Substitutions in a minibinder against an archaeal lipoate–protein ligase

The target was an archaeal lipoate–protein ligase, or possibly one domain of it. Its binding site combined a hydrophobic patch, a stretch of backbone available for hydrogen bonding, and several charged side chains.

Target sequence: MRSQSVYKVPQGKLLKISVEYNKRNNVIKNIWITGDFFAYPEETIELIEKKLRNTVIDQEQLLEKIRSVITEYHIQFIGVDAEGLTKGILMCKL

Starting binder, 69 residues: PSAEEIRRRIVEIARYLPGMRYNRDREEGAPEPPPPPKGPASPEERERLIPLLDALLDLLAEQEEREAQ

Co-folded model of the target and the binder:
Amino acid sequence: MRSQSVYKVPQGKLLKISVEYNKRNNVIKNIWITGDFFAYPEETIELIEKKLRNTVIDQEQLLEKIRSVITEYHIQFIGVDAEGLTKGILMCKL
Amino acid sequence: PSAEEIRRRIVEIARYLPGMRYNRDREEGAPEPPPPPKGPASPEERERLIPLLDALLDLLAEQEEREAQ
Repeated sequence: MRSQSVYKVPQGKLLKISVEYNKRNNVIKNIWITGDFFAYPEETIELIEKKLRNTVIDQEQLLEKIRSVITEYHIQFIGVDAEGLTKGILMCKL
Repeated sequence: PSAEEIRRRIVEIARYLPGMRYNRDREEGAPEPPPPPKGPASPEERERLIPLLDALLDLLAEQEEREAQ
């Protein structure tokens, strides 16, 4: 199943997320994340996209995974945070 | 200023912050930005540019909302 959301985070910044997932178990097969935000280091979003493969589309599991990656790789964001990314992914199921 | 003008300024400022990637249009075919003419921002300049980028992202969101109406 492939779905897309266009979501504005709480401060109104644009976030566009596309998810390919297994509808039977809600597991992410592939995900693409773009939007009006900055990320450091340069390859961060590709890393997050890769790390989210095989993650269940569930608020707590997504948030825990995203926060873990941010901490492990010392990721810095401007314009988005882990809660915003999680919310955008959840909107893809609606 | 228009949303497009704000976006161009965001991209220009980002040239001075190596490793800090703007993720709006990172898909296919985007040309690599040219290096900045004066080199990367100093630590003091970086401290000023980061909140400026954050403010410009807020302004962009407001202007895009206005243009969509």

All structures and binding outcomes here were predicted, and none has experimental support.

Two binder helices met the hydrophobic patch around target F38 and I78, while the loop between them followed the target backbone from I33 to E42. Each design was made from the template, meaning the best binder so far, and compared with it.

The first design combined R24→H and D54→F. In the binder's loop, R24 touched target L14, hydrogen-bonded to G35 through its backbone and formed a salt bridge with D36. In the second helix, D54 paired with target K13 and touched I78. The substitutions seemed to leave predicted affinity lower. No reliable bound arrangement emerged. Losing the charge pairs may have mattered, but neither substitution could be blamed alone.

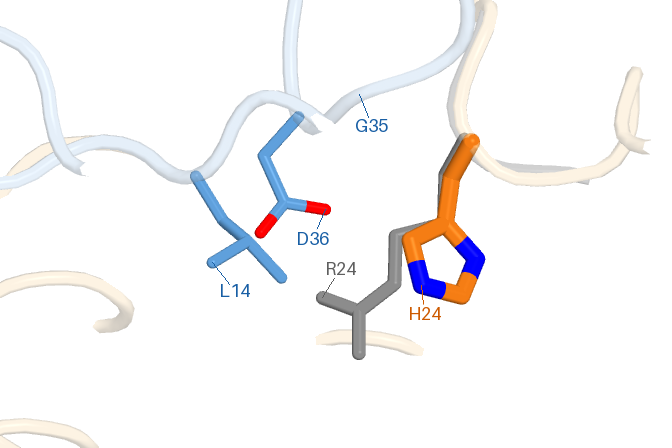
Binder R24→H near target L14, G35 and D36, with the old side chain gray, the new one orange and target residues blue. In every panel, a dashed line is a polar contact in that particular model; the discussion ignores those that don't recur across predictions.

D54→V and L57→G changed the second helix, where D54 paired with target K13 and L57 lay against K13, D36, F38 and I78. The binder was predicted to hold the target less tightly, and its placement became uncertain. Valine cannot form a salt bridge, while glycine removes packing and tends to destabilize helices, so either could have contributed.

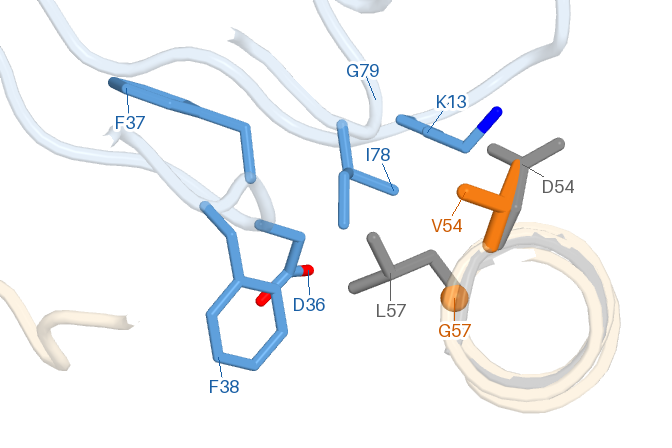
Binder D54→V and L57→G, laid onto the earlier pose, near target K13, D36, F38 and I78.

Y22→K came with R46→L. Loop residue Y22 hydrogen-bonded to target D36 and rested against F38, whereas R46, in the second helix, only grazed Q76. Compared with the template, this design showed a loss of computed affinity. It had no dependable pose, perhaps because lysine could not replace the aromatic packing, although the two effects were not separated.

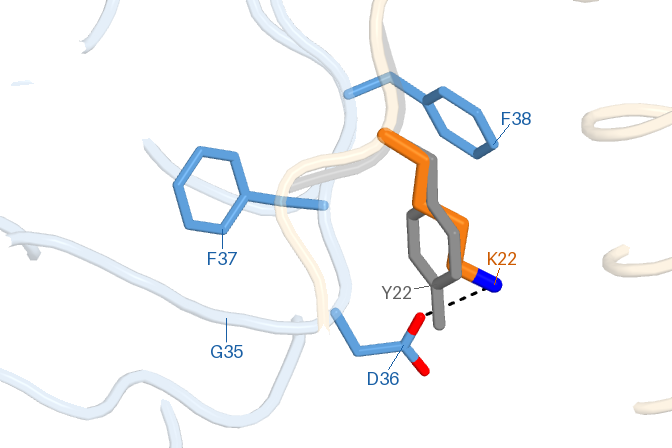
Binder Y22→K near target D36 and F38.

The next design carried N23→Q and E64→R. Loop residue N23 made backbone hydrogen bonds with target G35 and F37 and touched I45, while E64, in the second helix, sat near the similarly charged D36. Predicted affinity appeared to stay where it was. Q23 lost the G35 bond and reached target A39, R64 formed a salt bridge with D36, and binder R24 lost packing against L14 and D36. These gains and losses may have cancelled, and neither substitution was kept.

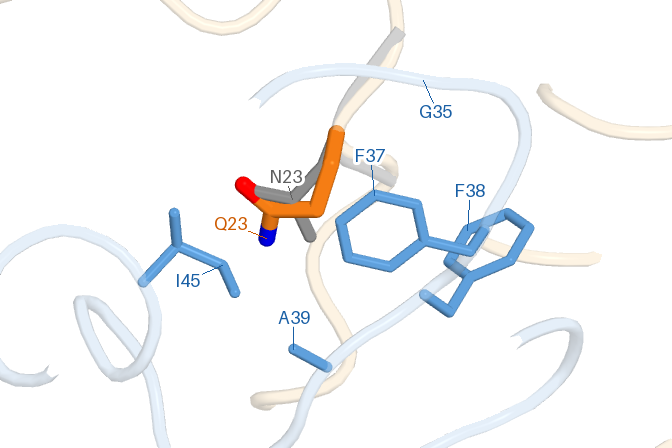
Binder N23→Q near target G35, F37, A39 and I45.

I10→W replaced a first-helix residue that leaned on target F38. The resulting binder was expected to bind less tightly and could not be placed with confidence. Tryptophan is also hydrophobic, so its bulk or shape was the likelier problem.

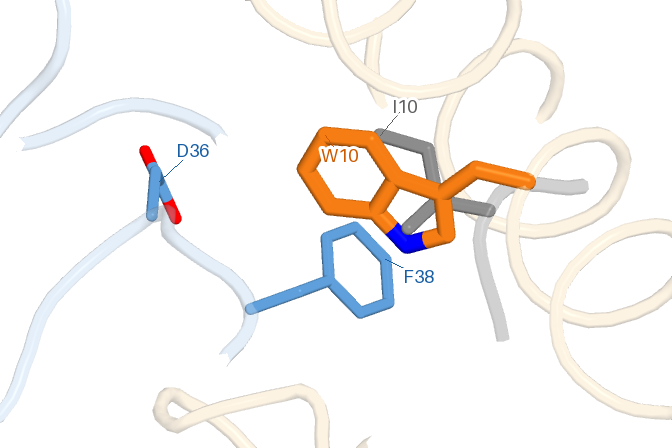
Binder I10→W near target D36 and F38.

R26→S changed a loop arginine that formed salt bridges with target E46 and E49, touched I45 and hydrogen-bonded to the I33 backbone. Against the template, the design showed essentially no change in predicted affinity and was not carried forward. S26 made no lasting contact with the target, so the contacts did not explain this tolerance.

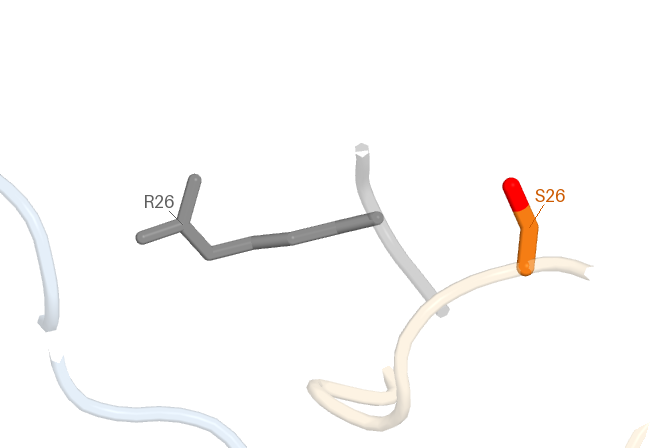
Binder R26→S, with the old binder laid onto the new pose and no target residue close enough to draw.

L57→M altered the second-helix leucine nestled among target K13, D36, F38 and I78. It seemed to leave modelled affinity lower, and no reliable complex emerged. Methionine preserves hydrophobicity but is longer and more flexible, which suggested that leucine's branched shape mattered here.

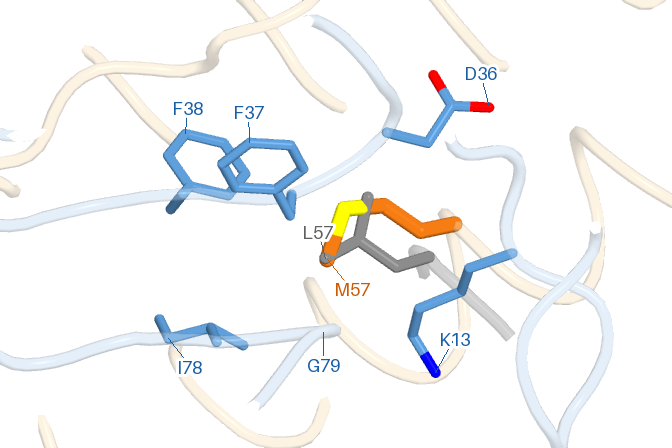
Binder L57→M among target K13, D36, F38 and I78.

I10→E put an acid in place of the first-helix isoleucine touching target F38. Binding was predicted to be weaker, and the pose was unresolved. A charge beside a hydrophobic ring is probably costly. Together with the tryptophan result, this pointed to a need for a compact nonpolar side chain.

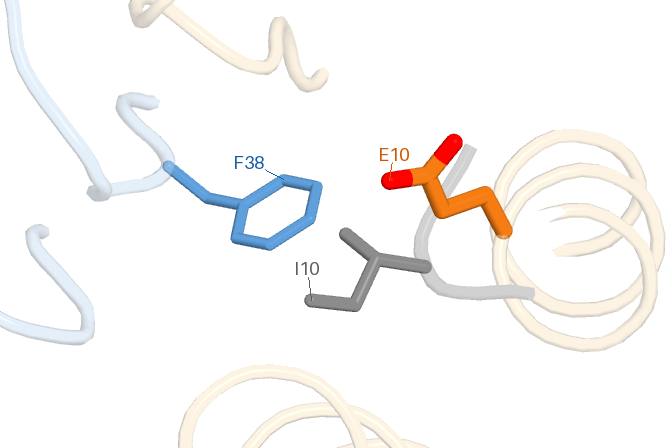
Binder I10→E beside target F38.

I50→M changed a second-helix residue in contact with target I78. Relative to the template, computed affinity was about the same, so the starting binder remained the template. M50 still touched I78, suggesting that this position was less particular about shape than position 57.

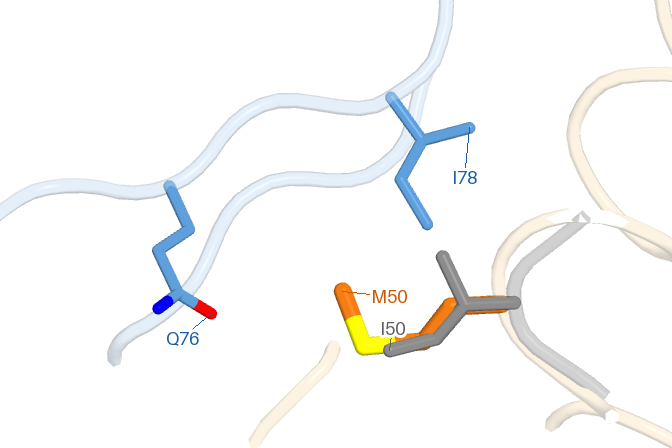
Binder I50→M near target Q76 and I78.

M20→F replaced a loop methionine lying across target F38, Y40 and I78. It appeared to raise predicted affinity, and the design became the template. F20 kept those contacts and reached target Q76. Elsewhere, binder D58 gained packing against K13, while R26 and D54 lost theirs against I45 and I78, respectively. A rigid ring probably suited this aromatic patch better than a flexible chain.

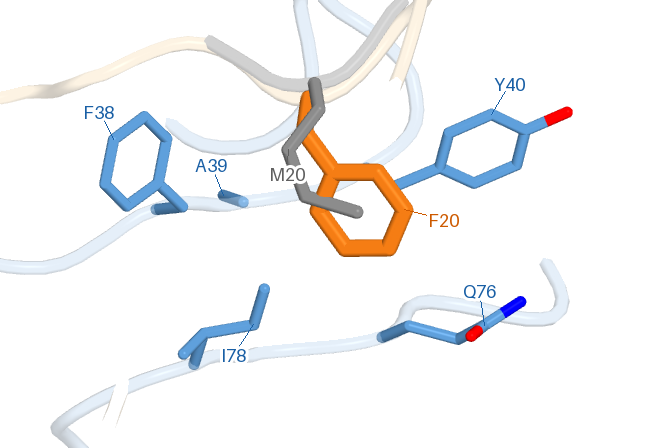
Binder M20→F near target F38, Y40, Q76 and I78.

N23→A shortened the loop residue that touched target F37 and I45 and made backbone bonds with G35 and F37. The binder was predicted to bind far more tightly, and A23 joined F20 in the template. Alanine kept the F37 contacts, gave up G35 and I45, and touched target T34. Binder R26 and D54 regained their packing, and binder E32 no longer sat near the like charge of target E42. A small side chain may have let the loop settle more comfortably, without the cost of burying a polar amide.

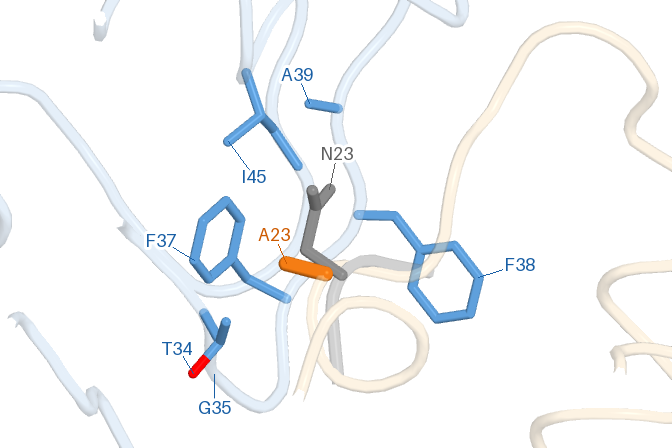
Binder N23→A near target T34, G35, F37 and I45.

Y22→W and A23→Q changed neighboring loop residues, with Y22 contacting target D36 and F38, and A23 contacting T34 and F37. Compared with the template, the pair showed a large loss of predicted affinity. W22 kept tyrosine's contacts, and Q23 touched target F37, A39 and I45 and bonded to G35. However, binder R24 and R26 lost packing, and binder E27 lost a salt bridge with target K16. The larger residues may have displaced the rest of the loop, though their separate shares were unknown.

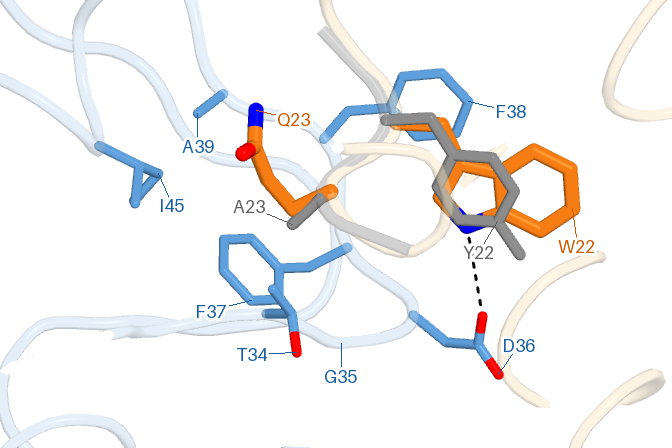
Binder Y22→W and A23→Q near target T34, D36, F37, F38 and I45.

R24→P replaced the loop arginine that paired with target D36 and bonded to the G35 backbone. It seemed to leave computed affinity much lower. P24 merely touched G35, and binder Y22 and E27 lost their links to D36 and K16, although new hydrogen bonds formed with target T34. Proline lacks both a positive charge and a backbone NH. Since the earlier histidine would also have been mostly uncharged, charge plausibly mattered alongside backbone geometry.

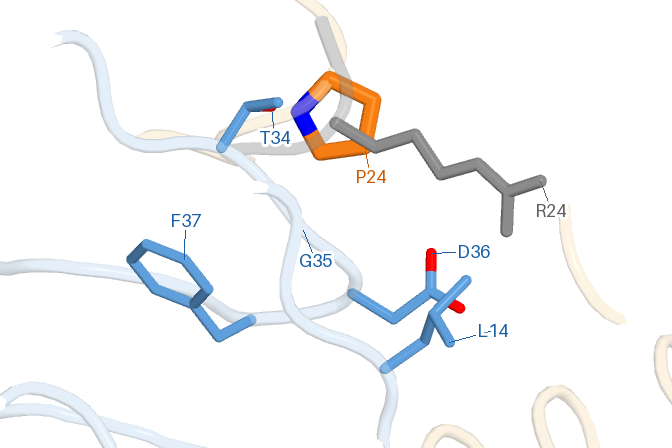
Binder R24→P near target T34, G35 and D36.

P31→I changed a loop residue with no persistent target contact. The binder was expected to bind about as tightly as before, and the template kept proline. Isoleucine also stayed unengaged, which probably explained the indifference, despite an added contact between binder A61 and target K13.

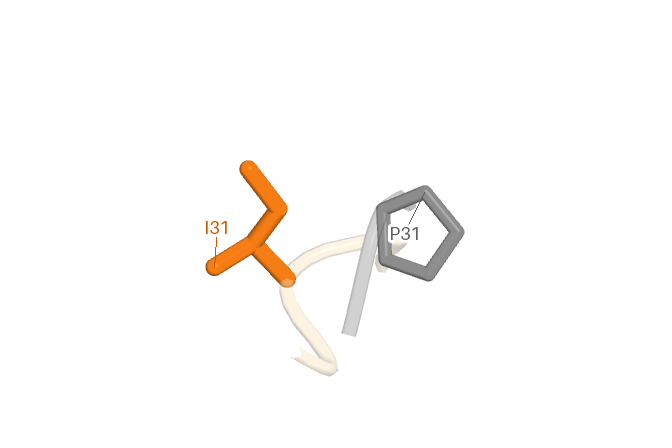
Binder P31→I, with the old binder laid onto the new pose and no target residue close enough to draw.

R26→Q altered the loop arginine contacting target I33, I45, E46 and E49. Against the template, the design showed a loss of modelled affinity. Q26 held none of those contacts, and the salt bridge between binder E27 and target K16 disappeared. Because serine had been tolerated in the starting binder, arginine's value may have depended on the loop now carrying F20 and A23, or on which residue replaced it.

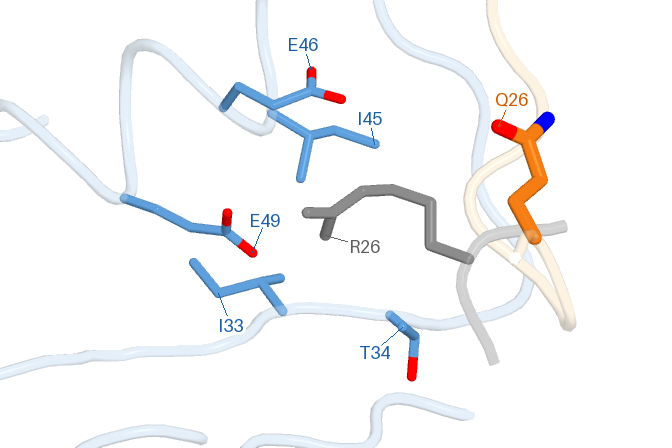
Binder R26→Q near target I33, I45, E46 and E49.

L57→H placed a polar ring where the second-helix leucine met target K13, D36, F38 and I78. Predicted affinity appeared to fall sharply, and no trustworthy pose remained. Alongside the methionine and glycine designs, this suggested that the site needed both leucine's shape and its nonpolar character.

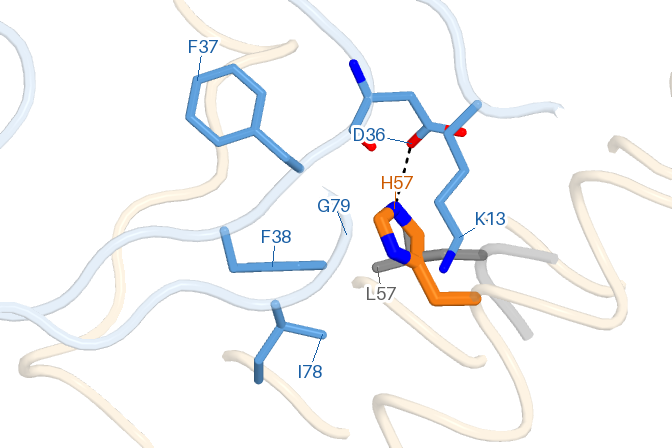
Binder L57→H among target K13, D36, F38 and I78.

P37→A and G39→I changed two binder loop residues that had no stable contact with the target. The design was predicted to bind more tightly and became the template. Neither new residue engaged the target, so direct contacts did not explain the gain. A shift in the loop's preferred shape was possible, but neither substitution could be credited alone.

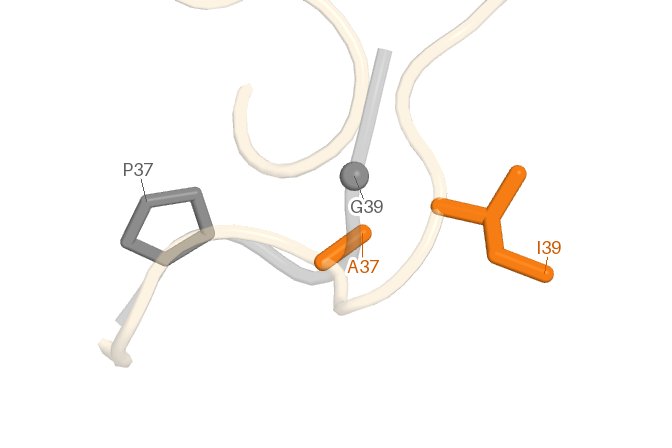
Binder P37→A and G39→I, with no target residue close enough to draw.

The best design overall carried M20→F, N23→A, P37→A and G39→I, and its predicted binding was far better than that of the starting binder.

Final sequence: PSAEEIRRRIVEIARYLPGFRYARDREEGAPEPPPPAKIPASPEERERLIPLLDALLDLLAEQEEREAQ

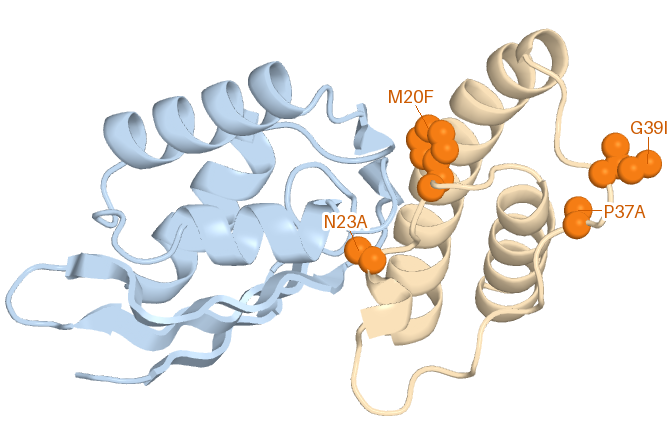
The final complex, with the target pale blue, the binder pale orange and side chains that differ from the start as orange spheres.

Against this target, the predictions favored hydrophobic coverage of F38, Y40 and I78, supplied by binder isoleucine at 10, phenylalanine at 20 and leucine at 57, with A14 and L53 alongside and either isoleucine or methionine at 50. They also favored a loop hydrogen-bonded to the target backbone, with tyrosine at 22 and a small alanine at 23, plus the A37 and I39 pair away from the interface. Complementary charges surrounded this core: binder R24 faced target D36, R26 faced E46 and E49, and D54 and D58 faced K13. The predictions argued against bulk or an acid at 10, replacing leucine at 57, enlarging 22 and 23 together, proline at 24, and glutamine at 26.